# A nanobody against a DUF86 domain-containing protein

The target is a DUF86 domain-containing protein from Chloroflexota.

Target sequence: MGEGVKALDAGYLELIKRLVDRLERLSADSTYAHHASGLRGSLLRNIGHIEAGIEVNTTELDQLVEYGFEILRQAAREIGAKR

Starting nanobody, numbered sequentially along the chain: QVQLQESGGGLEQPGGSLRLSCATSGVISSSNPMGWYRQAPGKQRELVATFVSESFTDYADFVEGRFTISRDNAKNTVYLQMNGLRPEDTAVYYCHAFRVRIRSGLSYDYWGQGTQVTVSS

Folding the sequences together gives this model.
């Protein structure tokens, strides 16, 4: 098994889908909204490949997922900083 | 503790160039996504550029093609090449290593102390 290759399971796929939904729901006023849009496209392509049985780069997928959580975290900090 | 050390800031004229460097230390993996943020006085910190993977980099709209983020894994260093500098680019620039929570084990996000970029009018 190659380094960085990870077996994908239904739970991880569901986590990715929930992340996509959260990214879609970011306020258009957030400075992170356009970042979320670009990332959502990449995640959706990976979801489509997985569902079609096409092999994906799981190391890169993990990195994209972590970026998604970073966007959500930073958007939350942005809201908390507003008065 | 993990350390991020930014360098390469300074004073530049409009249209000039600077290359920011972010040296990372031991616990930050070459697979951690990395970002550059900036904060001008009285403004909220904002994301400038992100290196997610060799095939996915991301930039704020205001970059308008002027900046390039890159990573040298052999040197554990992330760069921000800044061209076409404008007075509105004046800010403290921070390097950031993203928290990794997908794998087991503890992870902590990390910030550098910042490097000042000043573009005169």

All structures and binding effects described here are computed predictions, not measurements.

## CDR2 and CDR3 contacts

With D58F/Y59E/F98T, the binder is predicted to bind much less tightly than the starting design, which is the first reference. The candidate has no reliable pose. In the reference, binder D58 hydrogen-bonds to target H35 and Y67, Y59 only grazes target H34 and H35, and F98 lies against target Y67 and E70. Phenylalanine cannot make the aspartate's bonds and threonine covers less surface than a ring, but their effects cannot be separated.

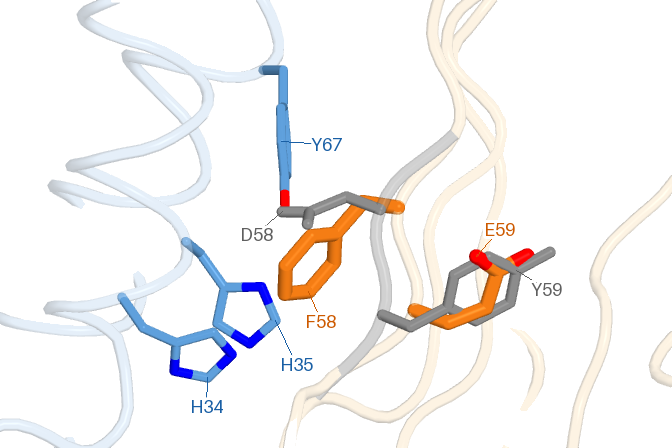
D58F/Y59E laid onto the reference pose near target H34, H35 and Y67, with old side chains gray, new ones orange and target residues blue. These views use one predicted model apiece and draw its polar contacts as dashes; the description keeps to bonds found in a majority of the models.

The T50W/R99D/I102Y candidate is judged far worse than the reference in predicted binding, and it also fails to dock convincingly. Binder T50 originally hydrogen-bonds to target Y67, R99 sits near the like charge of target R73, and I102 touches target Y12, V65 and E66. Aspartate should relieve that repulsion, but any benefit may be swamped by the two bulky rings.

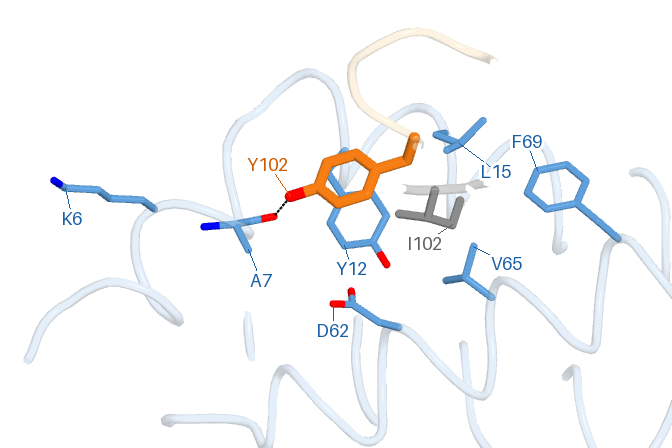
I102Y with target Y12, L15, D62, V65 and F69.

If F56L/I102V is introduced, the predicted verdict is severe impairment, with no dependable pose. Binder F56 normally rests among target L39, S42, L64 and Y67, a largely hydrophobic patch. Both replacements shrink a nonpolar side chain, so lost contact area is a plausible cause.

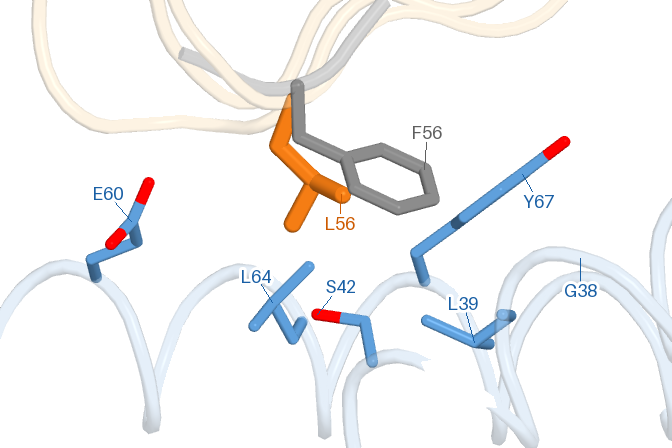
F56L laid onto the reference pose among target L39, S42, L64 and Y67.

## Around target Y67

Predicted affinity following T50W alone turns out much lower, and the binder's position becomes uncertain. The small threonine both touches target Y67 and hydrogen-bonds to it. Tryptophan removes the hydroxyl and probably does not fit.

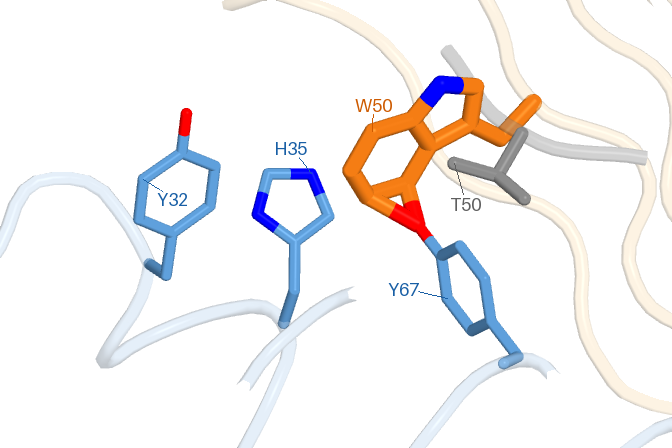
T50W beside target Y32, H35 and Y67.

With T50L, the computed affinity falls sharply, again without a settled pose. Leucine is much smaller than tryptophan, yet it still exceeds threonine in size and has no hydroxyl. The site seems to favor a compact polar side chain.

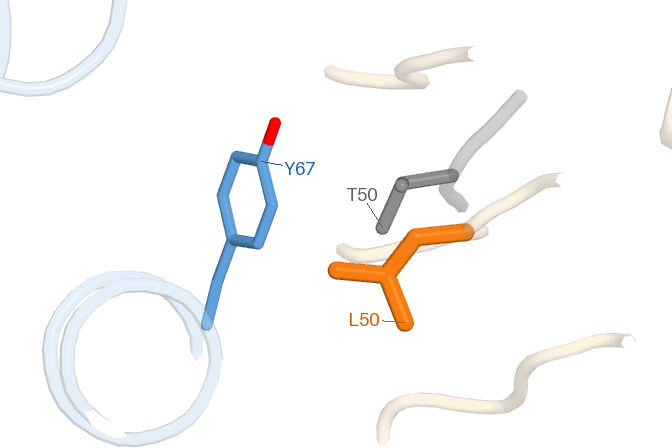
T50L next to target Y67.

With D58L, the modelled binder appears to hold the target far less tightly, and no clear complex emerges. Leucine resembles aspartate in shape but cannot bond to target H35 or Y67, which suggests that the polar group matters here.

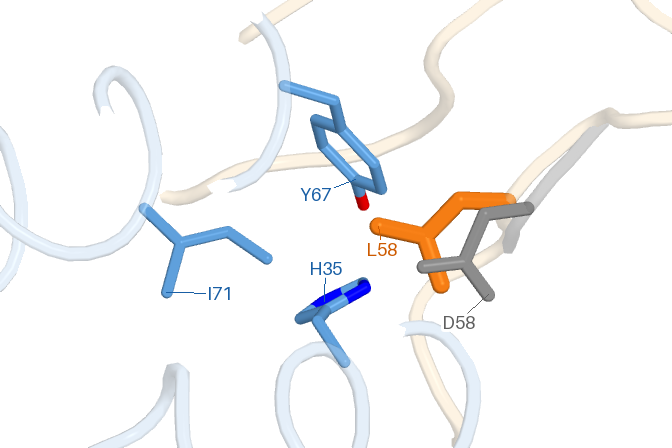
D58L laid onto the reference pose near target H35, Y67 and I71.

## CDR3 and the other loops

The V100L candidate is judged far better than the reference in predicted binding. Binder V100 scarcely reaches target E66, whereas the longer leucine lies against target E66 and F69, and its backbone hydrogen-bonds to E66. Covering the F69 ring probably helps anchor CDR3. CDR1 contacts shift too: binder S31 and P33 lose their hold on target Q63, while N32 bonds to target E66 and P33 meets target Y67. This candidate becomes the reference.

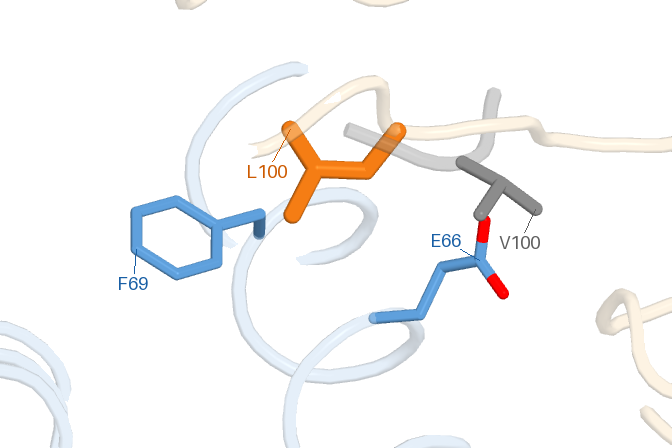
V100L with target E66 and F69.

If I102L is introduced, the prediction is essentially no change. In the new reference, binder I102 only brushes target L15. Leucine reaches target Y12, while binder Q44 loses contact with target K82. The exchange appears about even and is not kept.

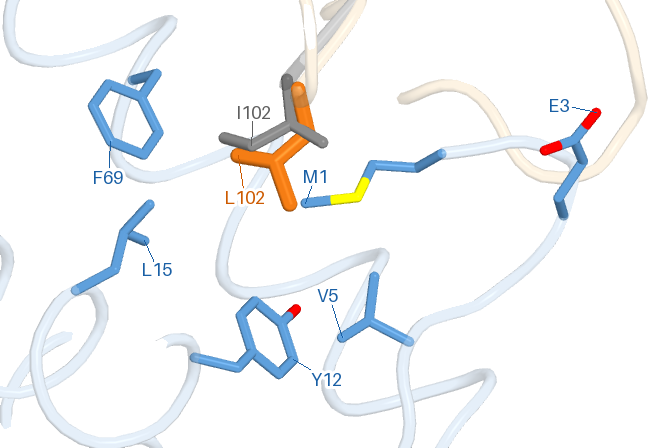
I102L near target Y12, L15 and F69.

Modelled affinity following S30P/T50S/F98N turns out much lower, with no trustworthy pose. Binder S30 hardly meets target Q63 and T50 rests on target Y67, but F98 now spans target E66, F69, E70 and R73. Losing that broad ring to asparagine is a likely cost, although the other replacements may contribute.

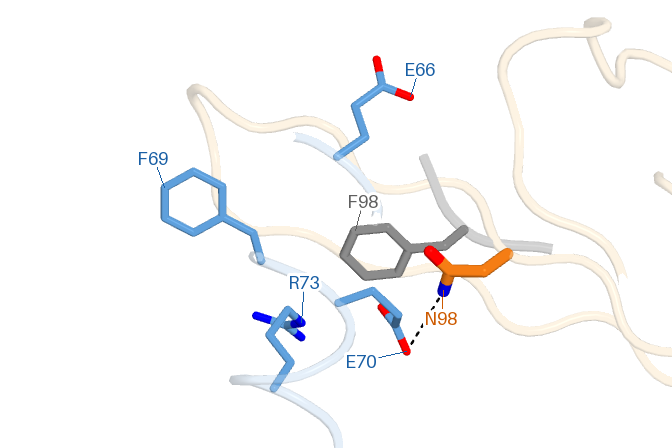
F98N among target E66, F69, E70 and R73.

With S55T/S107A, the predicted affinity stays about where it was. Binder T55 keeps the serine's hydrogen bond to target E60 and adds some surface contact. A107 still touches target R73 but loses the hydrogen bonds that S107 makes to it. Either both changes are mild or they cancel, and neither is carried forward.

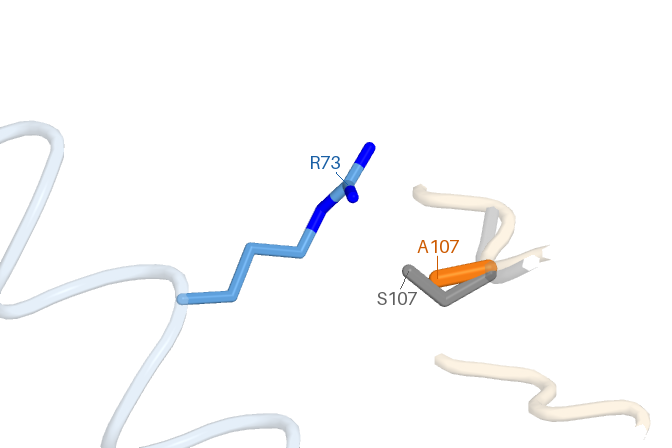
S107A beside target R73.

## Near target Q63

With P33G, the binder is expected to bind less tightly. Binder P33 sits against target E66 and Y67, while glycine makes no lasting contact and may loosen CDR1. Binder N32 and Y37 lose their hydrogen bonds to target E66 and E70, respectively. Gains elsewhere, including a salt bridge from binder R99 to target E66, apparently do not compensate.

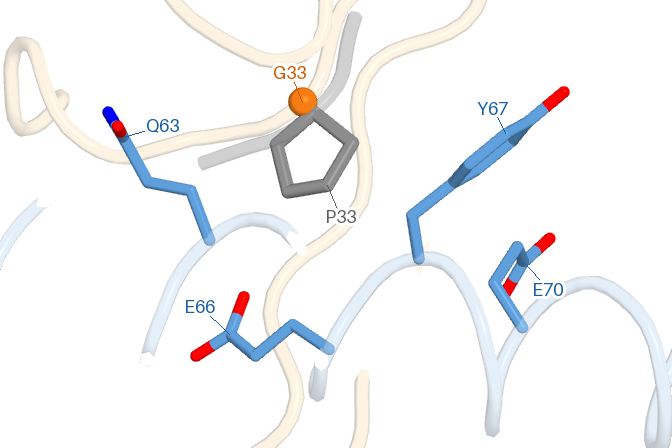
P33G with target Q63, E66, Y67 and E70.

The V52T candidate is judged far worse than the reference in computed binding and finds no reliable placement. Binder V52 nestles against target Q63, L64 and Y67. Threonine has nearly the same shape, so the likely problem is a hydroxyl buried where a methyl group fits well.

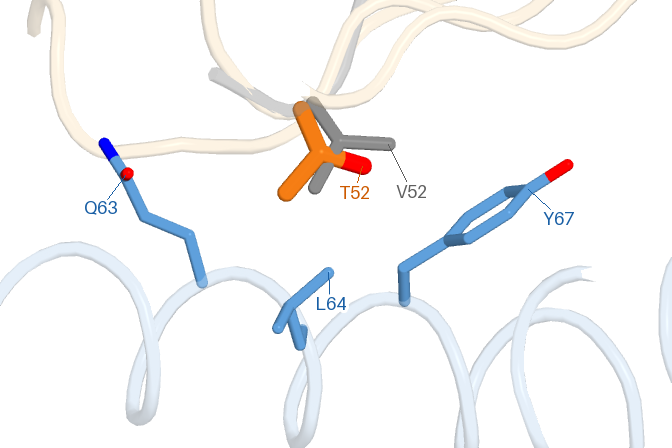
V52T laid onto the reference pose near target Q63, L64 and Y67.

## The patch around target R73 and R77

If S31N/D109I is introduced, the predicted verdict is major impairment. Binder D109 forms salt bridges with target R73 and R77 and a hydrogen bond with Q74, but isoleucine retains only surface contact with R73. Binder N31 gains a backbone bond to target Q63, while L100 loses its own to target E66. Removing the acid beside two arginines is the most plausible cost.

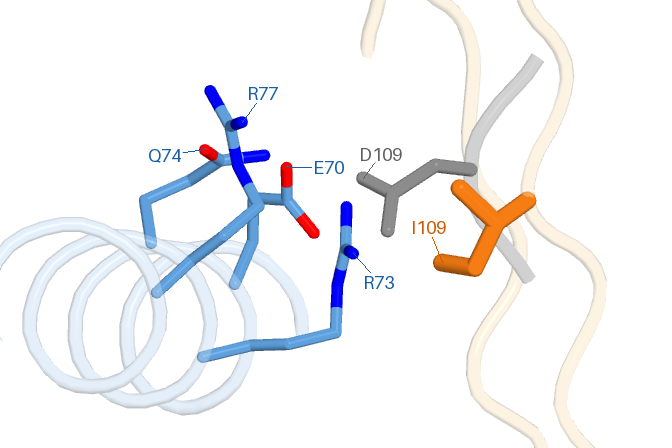
D109I with target E70, R73, Q74 and R77.

Predicted affinity following S53H/Y59Q/D109L turns out much lower, and no convincing pose remains. Position 109 again loses its charge. The candidate also replaces binder S53, which hydrogen-bonds to target E60, and the lightly engaged Y59, so the acid's share is uncertain.

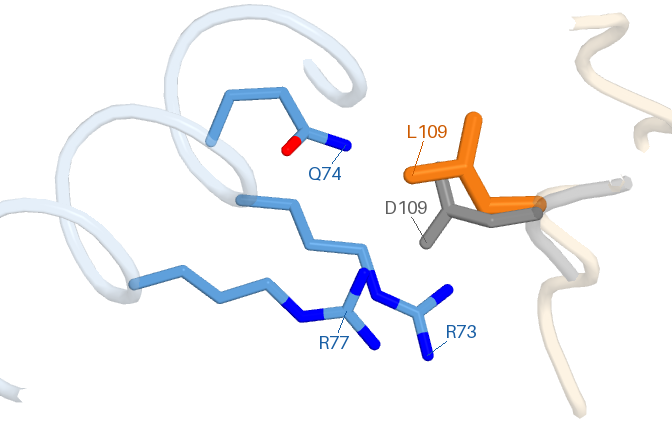
D109L laid onto the reference pose near target R73, Q74 and R77.

With I102L/S107Y/D109E, the computed affinity rises. Binder L102 now contacts target Y12, V65, E66 and F69. Y107 trades the serine's bonds to target R73 for a hydrogen bond to E70, and its ring lies against both. E109 keeps the bond to target Q74 and the salt bridge to R77, though it loses the bridge to R73 and approaches the like charge of E70. Because I102L alone is predicted to be neutral, the gain probably needs at least one of its partners. All three enter the reference.

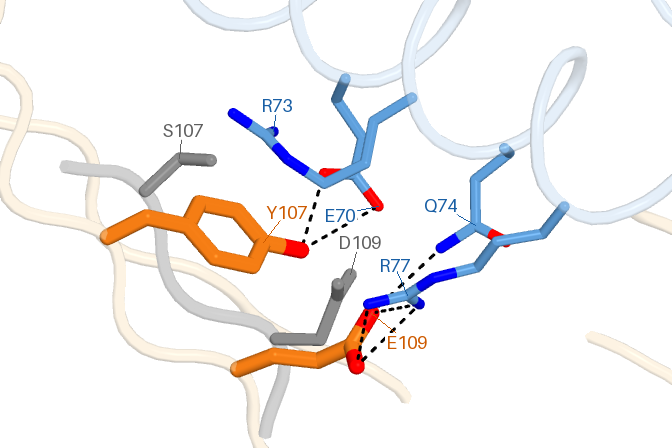
S107Y/D109E with target E70, R73, Q74 and R77.

## Along target Q63 to E70

With S31T/P33I, the binder is predicted to bind more tightly. Binder T31 gives up the backbone bond that S31 makes to target Q63, but I33 settles against Q63, which proline only skims in this reference. In CDR3, R99 gains a salt bridge and L100 a backbone bond, both to target E66. The improvement may therefore be partly indirect and cannot be assigned to one replacement. Both are carried forward.

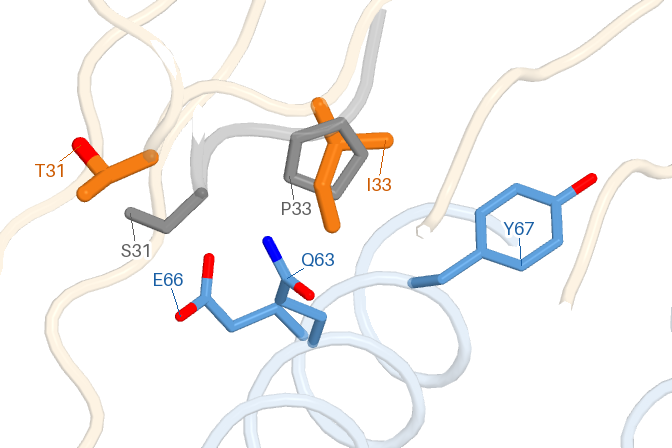
S31T/P33I with target Q63, E66 and Y67.

The F98W candidate is judged far worse than the reference in predicted binding. Tryptophan touches the same target residues as phenylalanine, E66, Y67 and E70, so the local contacts do not explain the drop. Despite a few gains elsewhere, binder L47 leaves target Y32 and H35, and T50 loses its bond to target Y67. The larger ring may be nudging the binder out of place.

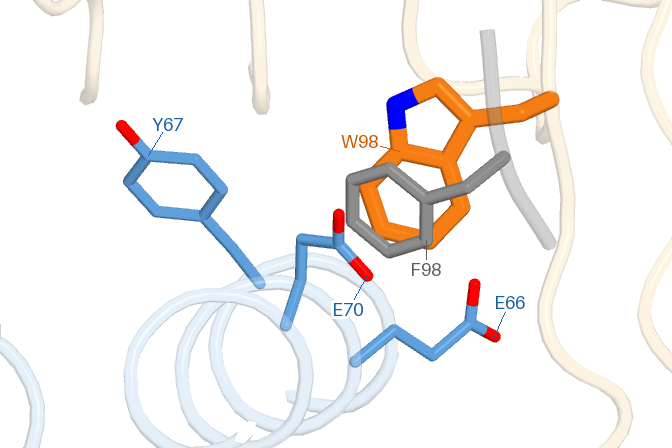
F98W against target E66, Y67 and E70.

If F56Y/D58Y is introduced, the modelled verdict is severe impairment. Binder Y56 keeps the phenylalanine's contacts and adds a hydrogen bond to the backbone of target L39. Y58 merely touches target H35, forfeiting the aspartate's bonds to H35 and Y67, and binder E109 loses its bond to target Q74. Given the D58L result, position 58 is the likelier cause.

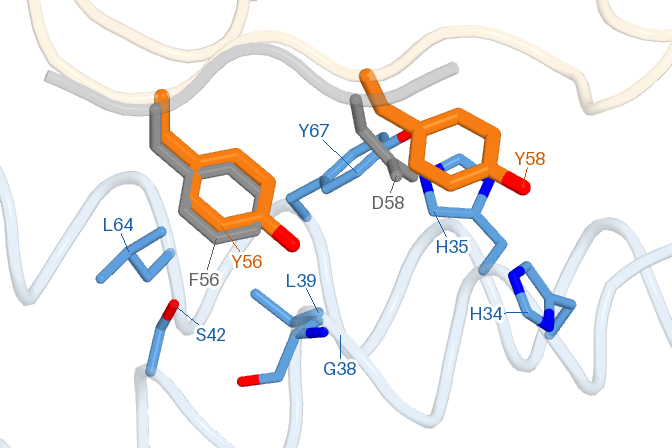
F56Y/D58Y with target H35, L39, S42, L64 and Y67.

Computed affinity following S53L/Y107M turns out much lower, with no dependable pose. Leucine puts a larger nonpolar group where binder S53 meets the acidic target E60. Methionine lacks the ring and hydroxyl with which Y107 engages target E70 and R73. Either could be responsible.

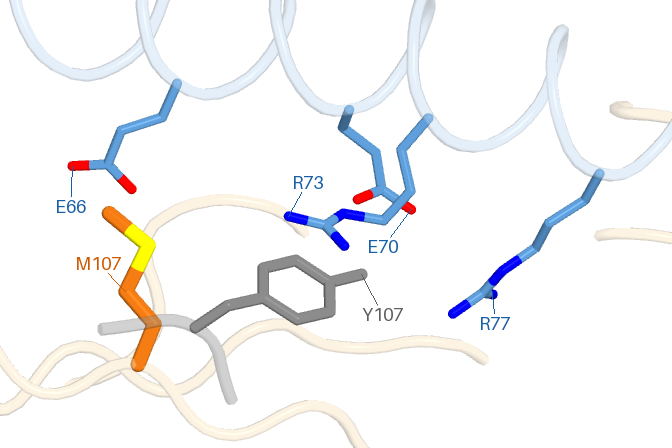
Y107M laid onto the reference pose near target E66, E70, R73 and R77.

## The whole interface

The best design carries S31T/P33I/V100L/I102L/S107Y/D109E. It has a confidently modelled interface and is predicted to bind far better than the start.

Final sequence: QVQLQESGGGLEQPGGSLRLSCATSGVISSTNIMGWYRQAPGKQRELVATFVSESFTDYADFVEGRFTISRDNAKNTVYLQMNGLRPEDTAVYYCHAFRLRLRSGLYYEYWGQGTQVTVSS

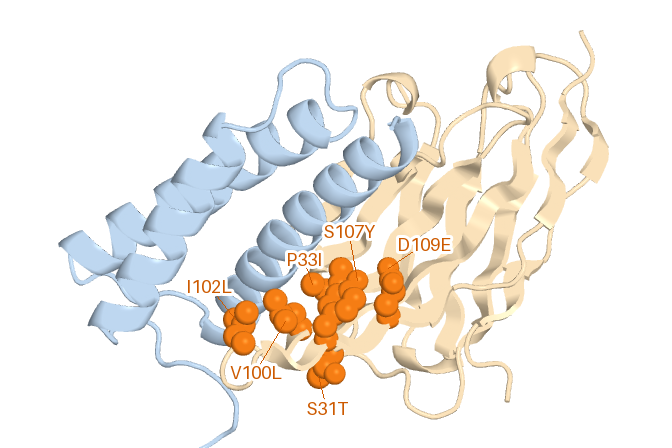
The final complex, with the target pale blue, the binder pale orange and side chains that differ from the start as orange spheres.

The predictions favor keeping the binder's close fit around target Y67: a small polar T50, a nonpolar V52, and D58 bonding to both Y67 and target H35. Phenylalanine suits binder position 56, against target L39 and L64, and position 98, against target E66, Y67 and E70. Binder S55 supplies a hydroxyl for target E60.

In CDR3, the clearest predicted gain comes from leucine at 100, reaching target E66 and F69. The favored design also has R99 paired with target E66, leucine at 102 near target Y12 and V65, tyrosine at 107 across target E70 and R73, and an acid at 109 facing target R77. In CDR1, I33 provides contact with target Q63. Apart from L100, the new residues in this design are favored only in combination.

Single replacements argue against bulky hydrophobic residues at 50, a hydroxyl at 52, leucine in place of the acid at 58, glycine at 33 and a larger ring at 98. Combined replacements also caution against shrinking F56 or F98 and against removing the charge at 109.